# Mutating an antibody Fv against a DUF3237 protein

The target was a DUF3237 domain-containing protein from a Chloroflexota bacterium: MTVELTDLGTLAVRTGDSWRFSRGPLGGRSVSILPGATWESERVRAEAVWINGTYRSGREIAEVNVRAMLETDDGALLYLDYFGRFRPMWMASEGGPVMMAGRIDTDDERYAWLNATQVVGKGQLADEVMTYELYALE

The starting binder was an antibody Fv: VH: QVQLQQSGPELEKPGASVKISCKASGYSSTSLRMNWVKQSHGKSLEWIGLIDLFRDSRSYNQKFRGKATLTVDKSSSTAYMDLLSLTSEDSAVYFCARTPGFMSERSYWGSGTPVTVSS VL: DIELTQSPAIMSASPGEKVTMTCSASSSVEDIHWYQQKSGTSPKRWIYDADYLDSGVPGRFSGSGSGNSYSLTISSVEAEDDATYYCQQDSRYPWTFGSGTKVEIK

Backbone model:
């Protein structure tokens, strides 16, 4: 059995202001309520109804978690929850990459195939937009 | 692309007031946090305060309470600073500056607004 | 208020020399940021969180330190490094800047 990557298009997450502290018992933390997101693919076109993000930083590696309720152009709700890993120094100098994995929940029959789909992606920040190329593991 | 455009130079008399604008572009109008900084001729930088559009809150350096008032117009994505009861000590260049955003570690500063208070 | 003391206030260097400047905080801070300002321009953040270079900052720059003692080093200065460098803390209100180190390249 081999693993294959099937194209799931592009997820664009708009970044915005954040609140942060640099040090705490669990390291640094940044939190934001993000301005929006769009997902464009052959099978799915959706926009965020709401979206938030948080990340925490160690010295070399940070982890981001984003949760969103997306609404498709034909009215389905998709709950997206993903985690990503990035290096803060590379993020500052190059805008990434962020390596992510996520899951989607929905009760809409048209998109039910997403419930069993493991999503992975690679993101790049430019001009306050984090753009992920998304794939399904199959 | 994020840019901060500040209003032009001001020349005022002692006792007057002035309103400096700082317009953000390339940013969502619902997410704006703005710092204001004073730099007197040949001197270091002084933090005046921070306005946070998201929380509609303001934090002032105590030195500038009663001197500076920070406001925002969300519809135009424009931050304002009013300087009251001007004296020669208020002659300086005033900058607006954004704090870094979520996962965006970039720092953005306006070009500065010179204010000159004539003797 | 946390006072940031920079040393030296002014220095001269020839191209290729190593330059080090310091920033001392009156009480411990979480991190220090560094700004470069050239005459007639706005300050530009240069190093953040003590040792991360901002985008576009040449690799000859480095930062170090923790607690109340921080430094900025230029391993081999170039003419374009002629500027004033300010340290800044944002751990506590009011946020404060150091008085600056002016670097003159001859």

Binder residues are marked VH or VL and numbered sequentially along each chain; unmarked residues belong to the target. The site centred on strands bearing Val31, Tyr55, Val64 and Phe86, where CDR-H3 lay. Other binder loops met the charged Asp17, Arg20, Arg23, Arg59 and Glu128. All structures and binding effects came from computation, not measurement.

## Variant 1

After VH phenylalanine 102 to leucine and VH tyrosine 108 to threonine, predicted affinity fell sharply. VH Phe102 had packed among Val31, Leu34, Tyr55 and Val64, with a backbone hydrogen bond to Gly16, whereas VH Tyr108 had only grazed Glu128. No reliable pose emerged, but losing the well-packed ring seemed the likelier cause.

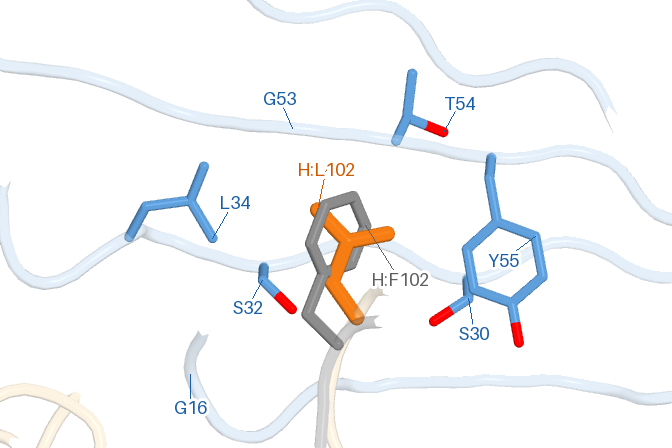
VH phenylalanine 102 to leucine near Leu34 and Tyr55, with the old side chain gray, the new one orange and target residues blue. These views use one predicted model apiece and draw its polar contacts as dashes; a bond that most other predictions lack is treated as absent in the text.

## Variant 2

VH methionine 103 to phenylalanine with VL glutamate 30 to serine seemed to help predicted binding, and both were carried forward. VH Phe103 kept the packing against Val64 and Phe86, gave up Tyr55, and reached Thr15, Met91 and Met130. VL Ser30 lost the glutamate's hold on Ser22 and Arg23. The ring probably filled its hydrophobic hollow well enough to outweigh that loss.

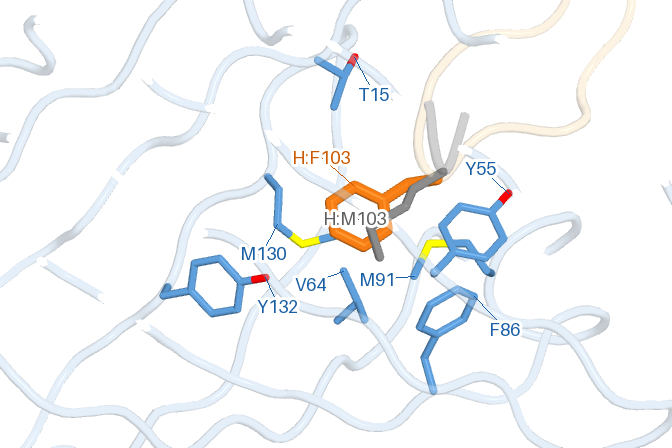
VH methionine 103 to phenylalanine among Val64, Phe86, Met91 and Met130.

## Variant 3

With VH leucine 32 to proline and VL aspartate 31 to serine, the binder was expected to underperform the running best. VL Asp31 had hydrogen-bonded to Ser22 and formed a salt bridge with Arg23; the shorter, uncharged serine held neither, which may explain the decline. VH position 32 merely brushed Asp17 before and after.

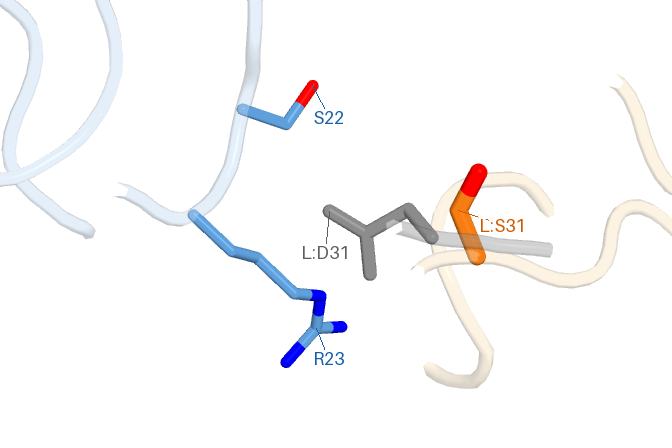
VL aspartate 31 to serine beside Ser22 and Arg23.

## Variant 4

For VH phenylalanine 103 to serine and VH tyrosine 108 to arginine, the computed binding outlook was strongly negative. The complex could not be modelled with confidence. A small polar serine presumably could not replace a ring against Val64, Phe86 and the target's methionines, although the arginine might also have contributed.

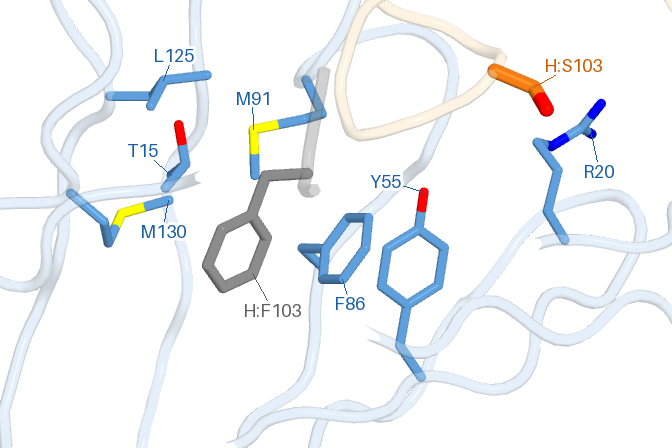
VH phenylalanine 103 to serine, overlaid on the earlier pose near Phe86, Met91 and Met130.

## Variant 5

Applied to the running best, VH tyrosine 27 to phenylalanine, VH tyrosine 108 to phenylalanine and VL tyrosine 48 to valine disfavored predicted binding. Packing between VH position 27 and Glu128 loosened, VH position 108 stayed marginal, and VL framework position 48 lost its faint contact with Ala92. VH Phe103 also lost Phe86 and Met91, suggesting that peripheral mutations could disturb the core.

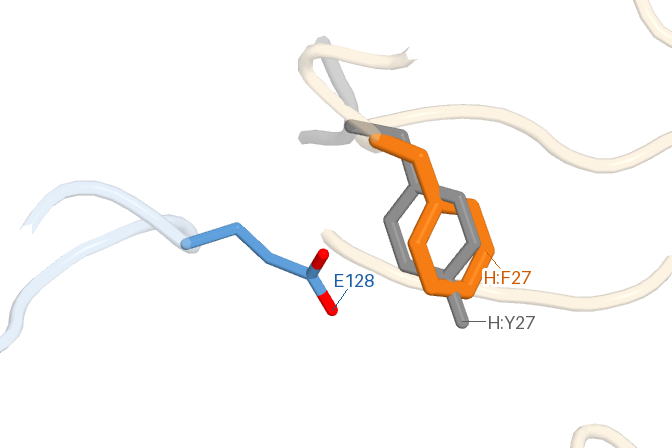
VH tyrosine 27 to phenylalanine beside Glu128.

## Variant 6

After VH phenylalanine 54 to tyrosine, VH glycine 101 to serine and VH serine 104 to threonine, predicted affinity improved greatly, and all three joined the running best. In CDR-H2, VH Tyr54 still packed against Trp19 and Ile33 and, now bearing a hydroxyl, hydrogen-bonded to Asp17. VH Thr104, one methyl group larger, packed against Met91, while VH Ser101 made only light contact.

CDR-H3 also gained hydrogen bonds to Asp17, Ser18 and Tyr55. The loop may have been better seated, but no single mutation could be credited.

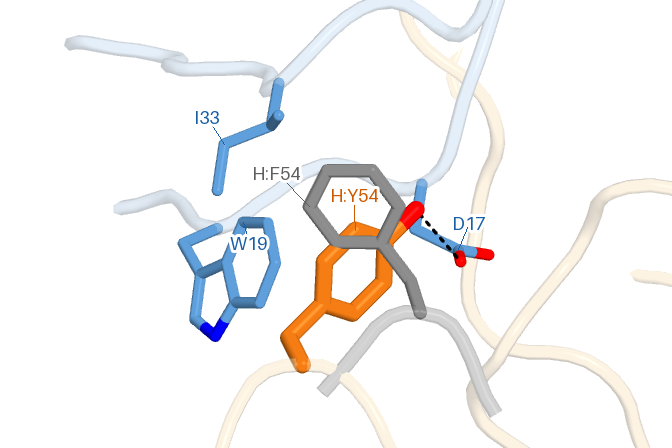
VH phenylalanine 54 to tyrosine with Asp17, Trp19 and Ile33.

## Variant 7

VH serine 101 to arginine with VH phenylalanine 103 to tyrosine seemed to hurt predicted binding badly. Without a dependable pose, the cause remained uncertain. Arginine may have crowded the target loop around Gly16, or tyrosine may have pushed a hydroxyl into the hydrophobic hollow.

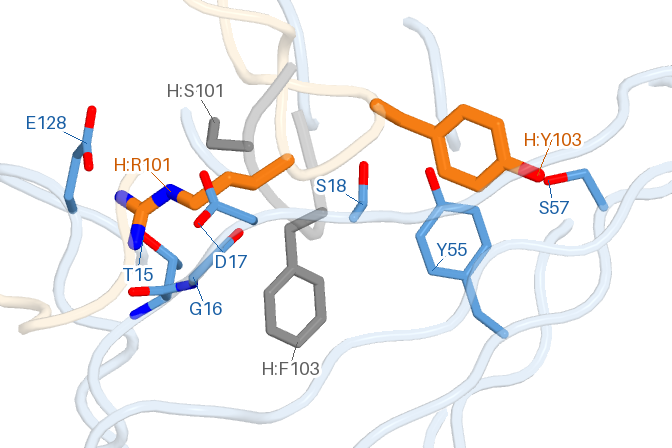
VH serine 101 to arginine and VH phenylalanine 103 to tyrosine, overlaid on the earlier pose near Thr15, Gly16 and Tyr55.

## Variant 8

With VH phenylalanine 102 to tryptophan and VL serine 55 to arginine, the binder was expected to track the running best closely, and neither was kept. VH Trp102 preserved the phenylalanine's contacts, adding packing against Ser18 and a hydrogen bond to the Ser30 backbone. VL Arg55 made no lasting contact. Losses elsewhere, including the salt bridge from VH Arg98 to Glu128, may have offset the gains.

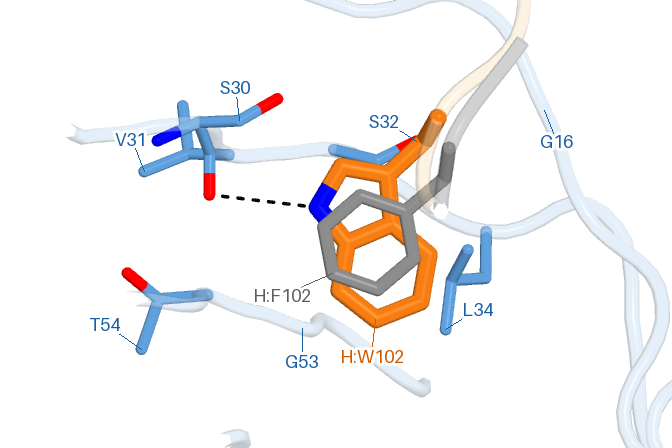
VH phenylalanine 102 to tryptophan among Ser30, Val31 and Leu34.

## Variant 9

For VH threonine 30 to serine and VH glutamate 105 to phenylalanine, the modelled binding outlook was negative. VH Glu105 had formed a salt bridge with Arg20 and hydrogen bonds to Ser18, Ser30 and Tyr55. Phenylalanine only packed against Arg20, apparently a poor exchange for that polar network. VH Ser30 also lost the threonine's packing against Pro35.

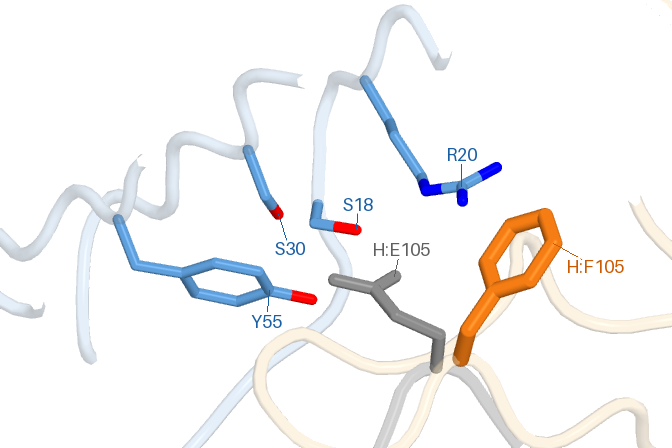
VH glutamate 105 to phenylalanine with Ser18, Arg20, Ser30 and Tyr55.

## Variant 10

Applied to the running best, VL aspartate 31 to tyrosine and VL tyrosine 52 to tryptophan favored predicted binding, and both were retained. By then, VL Asp31 had held only a hydrogen bond to Ser22. VL Tyr31 bonded to that residue's backbone and packed against Phe21 and Arg23. VL Trp52 turned glancing contacts with Gly58 and Arg59 into packing and reached Pro88. Broad rings can lie along arginine side chains, which plausibly helped at both positions.

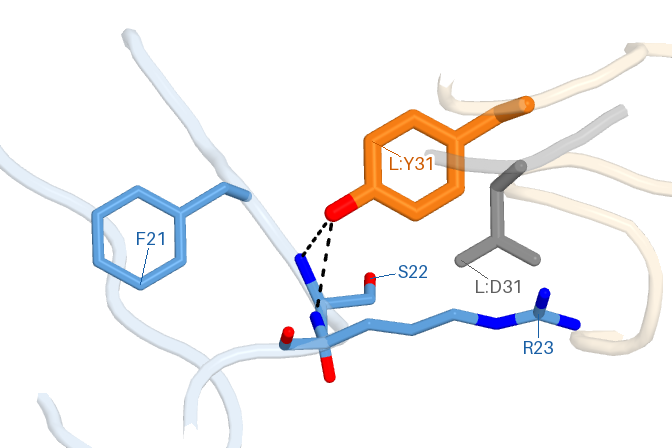
VL aspartate 31 to tyrosine beside Phe21, Ser22 and Arg23.

## Variant 11

After VH arginine 33 to glycine and VL tryptophan 52 to tyrosine, computed affinity dropped steeply. No trustworthy pose was found. Because earlier designs had tolerated VL Tyr52, suspicion fell mainly on the glycine, which removed a side chain that had rested against Asp17 and Trp19.

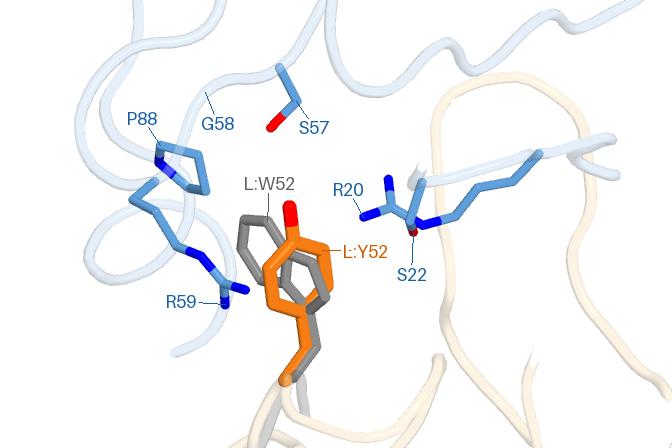
VL tryptophan 52 to tyrosine, overlaid on the earlier pose near Gly58, Arg59 and Pro88.

## Variant 12

VH serine 101 to histidine with VL tyrosine 31 to threonine seemed to harm predicted binding severely. VL Thr31 only skimmed Ser22 and Arg23, losing the ring's packing and hydrogen bond. VH His101 traded a hydrogen bond to Glu128 for one to Thr15 and packed against Gly16 and Glu128. With other bonds gained nearby, the contacts did not fully explain so large a decline.

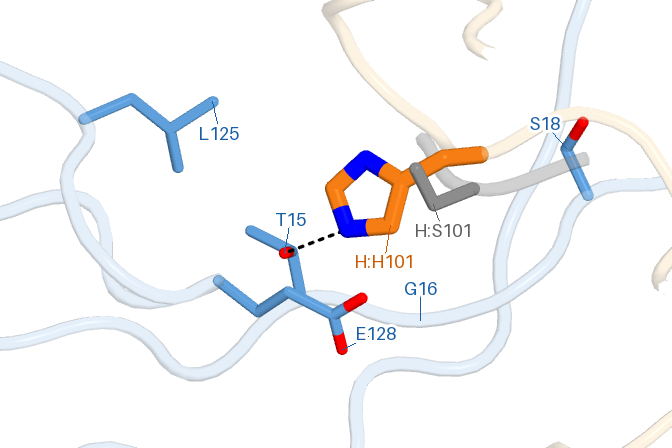
VH serine 101 to histidine among Thr15, Gly16 and Glu128.

## Variant 13

With VH arginine 33 to histidine and VL serine 30 to leucine, the binder was expected to fall far short of the running best. It could not be placed reliably. VL Ser30 had scarcely touched Arg23, so the result again suggested a need for the long, positive VH Arg33 beside Asp17 and Trp19, without isolating it.

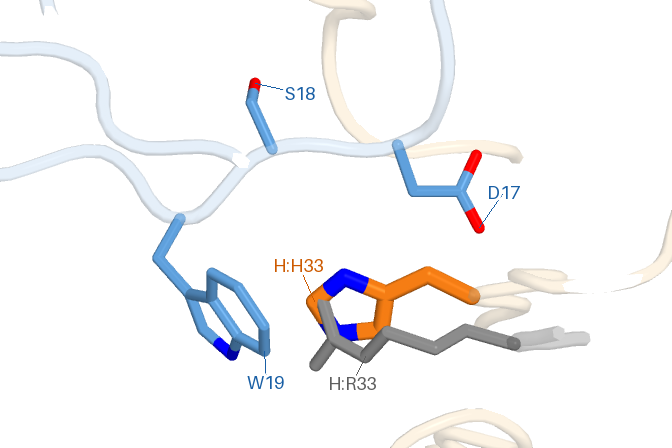
VH arginine 33 to histidine beside Asp17, Ser18 and Trp19.

## Variant 14

For VH serine 31 to threonine and VH threonine 104 to glycine, the predicted binding outlook was very poor. No convincing pose was available to explain it. Branching at VH position 31 may have disrupted its hydrogen bond to Asp17, while glycine would have removed the packing against Met91 and perhaps loosened CDR-H3.

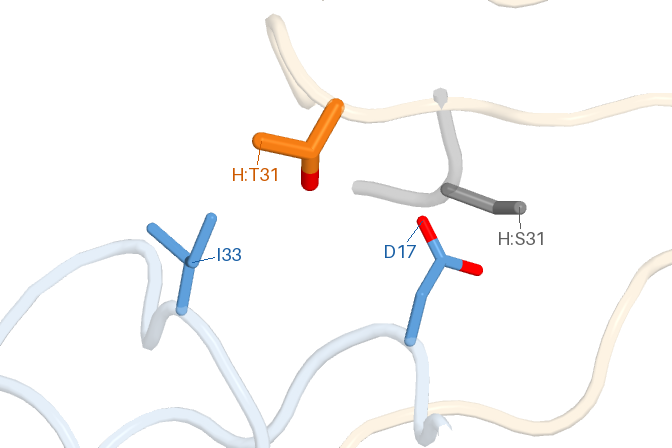
VH serine 31 to threonine, overlaid on the earlier pose near Asp17 and Ile33.

## Variant 15

Applied to the running best, VH phenylalanine 102 to tyrosine and VL tyrosine 48 to isoleucine strongly disfavored predicted binding. The pose shifted, and VH Tyr102 lay outside the phenylalanine's pocket, packing against Arg20 and hydrogen-bonding to Ser57. VL Ile48 lost the tyrosine's packing against Arg20. Since tryptophan had fitted the pocket, the hydroxyl seemed a likelier obstacle than overall size.

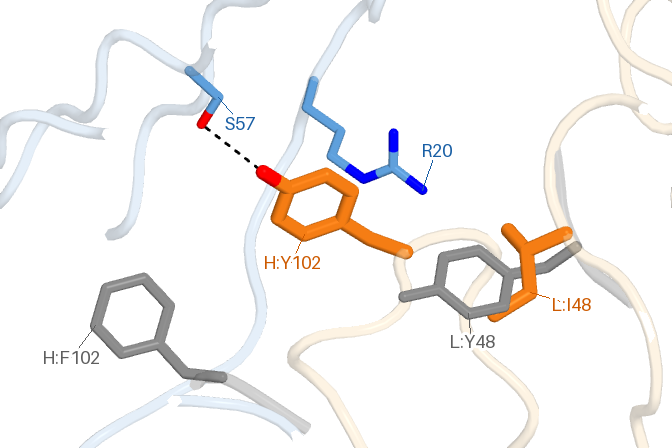
VH phenylalanine 102 to tyrosine and VL tyrosine 48 to isoleucine near Arg20 and Ser57, with the old binder overlaid on the new pose.

## What this target wants from a binder

The overall best combined variants 2, 6 and 10 and was predicted to bind far better than the start: VH: QVQLQQSGPELEKPGASVKISCKASGYSSTSLRMNWVKQSHGKSLEWIGLIDLYRDSRSYNQKFRGKATLTVDKSSSTAYMDLLSLTSEDSAVYFCARTPSFFTERSYWGSGTPVTVSS VL: DIELTQSPAIMSASPGEKVTMTCSASSSVSYIHWYQQKSGTSPKRWIYDADWLDSGVPGRFSGSGSGNSYSLTISSVEAEDDATYYCQQDSRYPWTFGSGTKVEIK

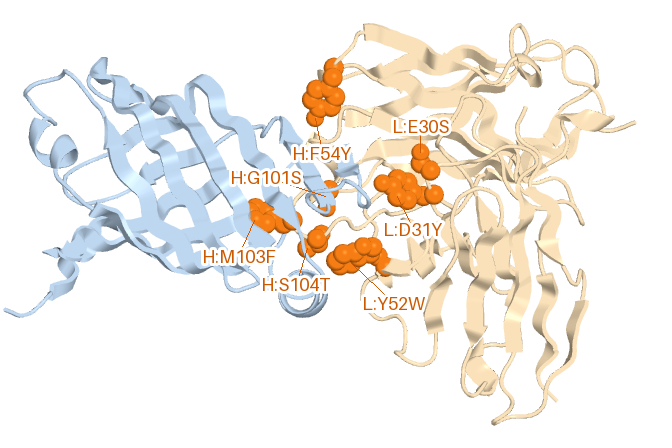
The whole final complex, with the target pale blue, the binder pale orange and mutated side chains as orange spheres.

The predictions favored an interface built on two CDR-H3 rings: phenylalanine at VH 102, where tryptophan was also tolerated, and phenylalanine at VH 103. Around them, they favored a small residue at VH 101, threonine at VH 104 against Met91, and glutamate at VH 105 for hydrogen bonding. VH Ser31, VH Arg33 and VH Tyr54 surrounded Asp17, while the large aromatics VL Tyr31 and VL Trp52 lay against Arg23 and Arg59.

Because mutations were always tested together, individual preferences remained inferences. Within that limit, the predictions argued against smaller or hydroxyl-bearing side chains at VH 102 and VH 103, bulk at VH 101, short side chains at VL 31, and replacing VH Arg33 or VH Glu105.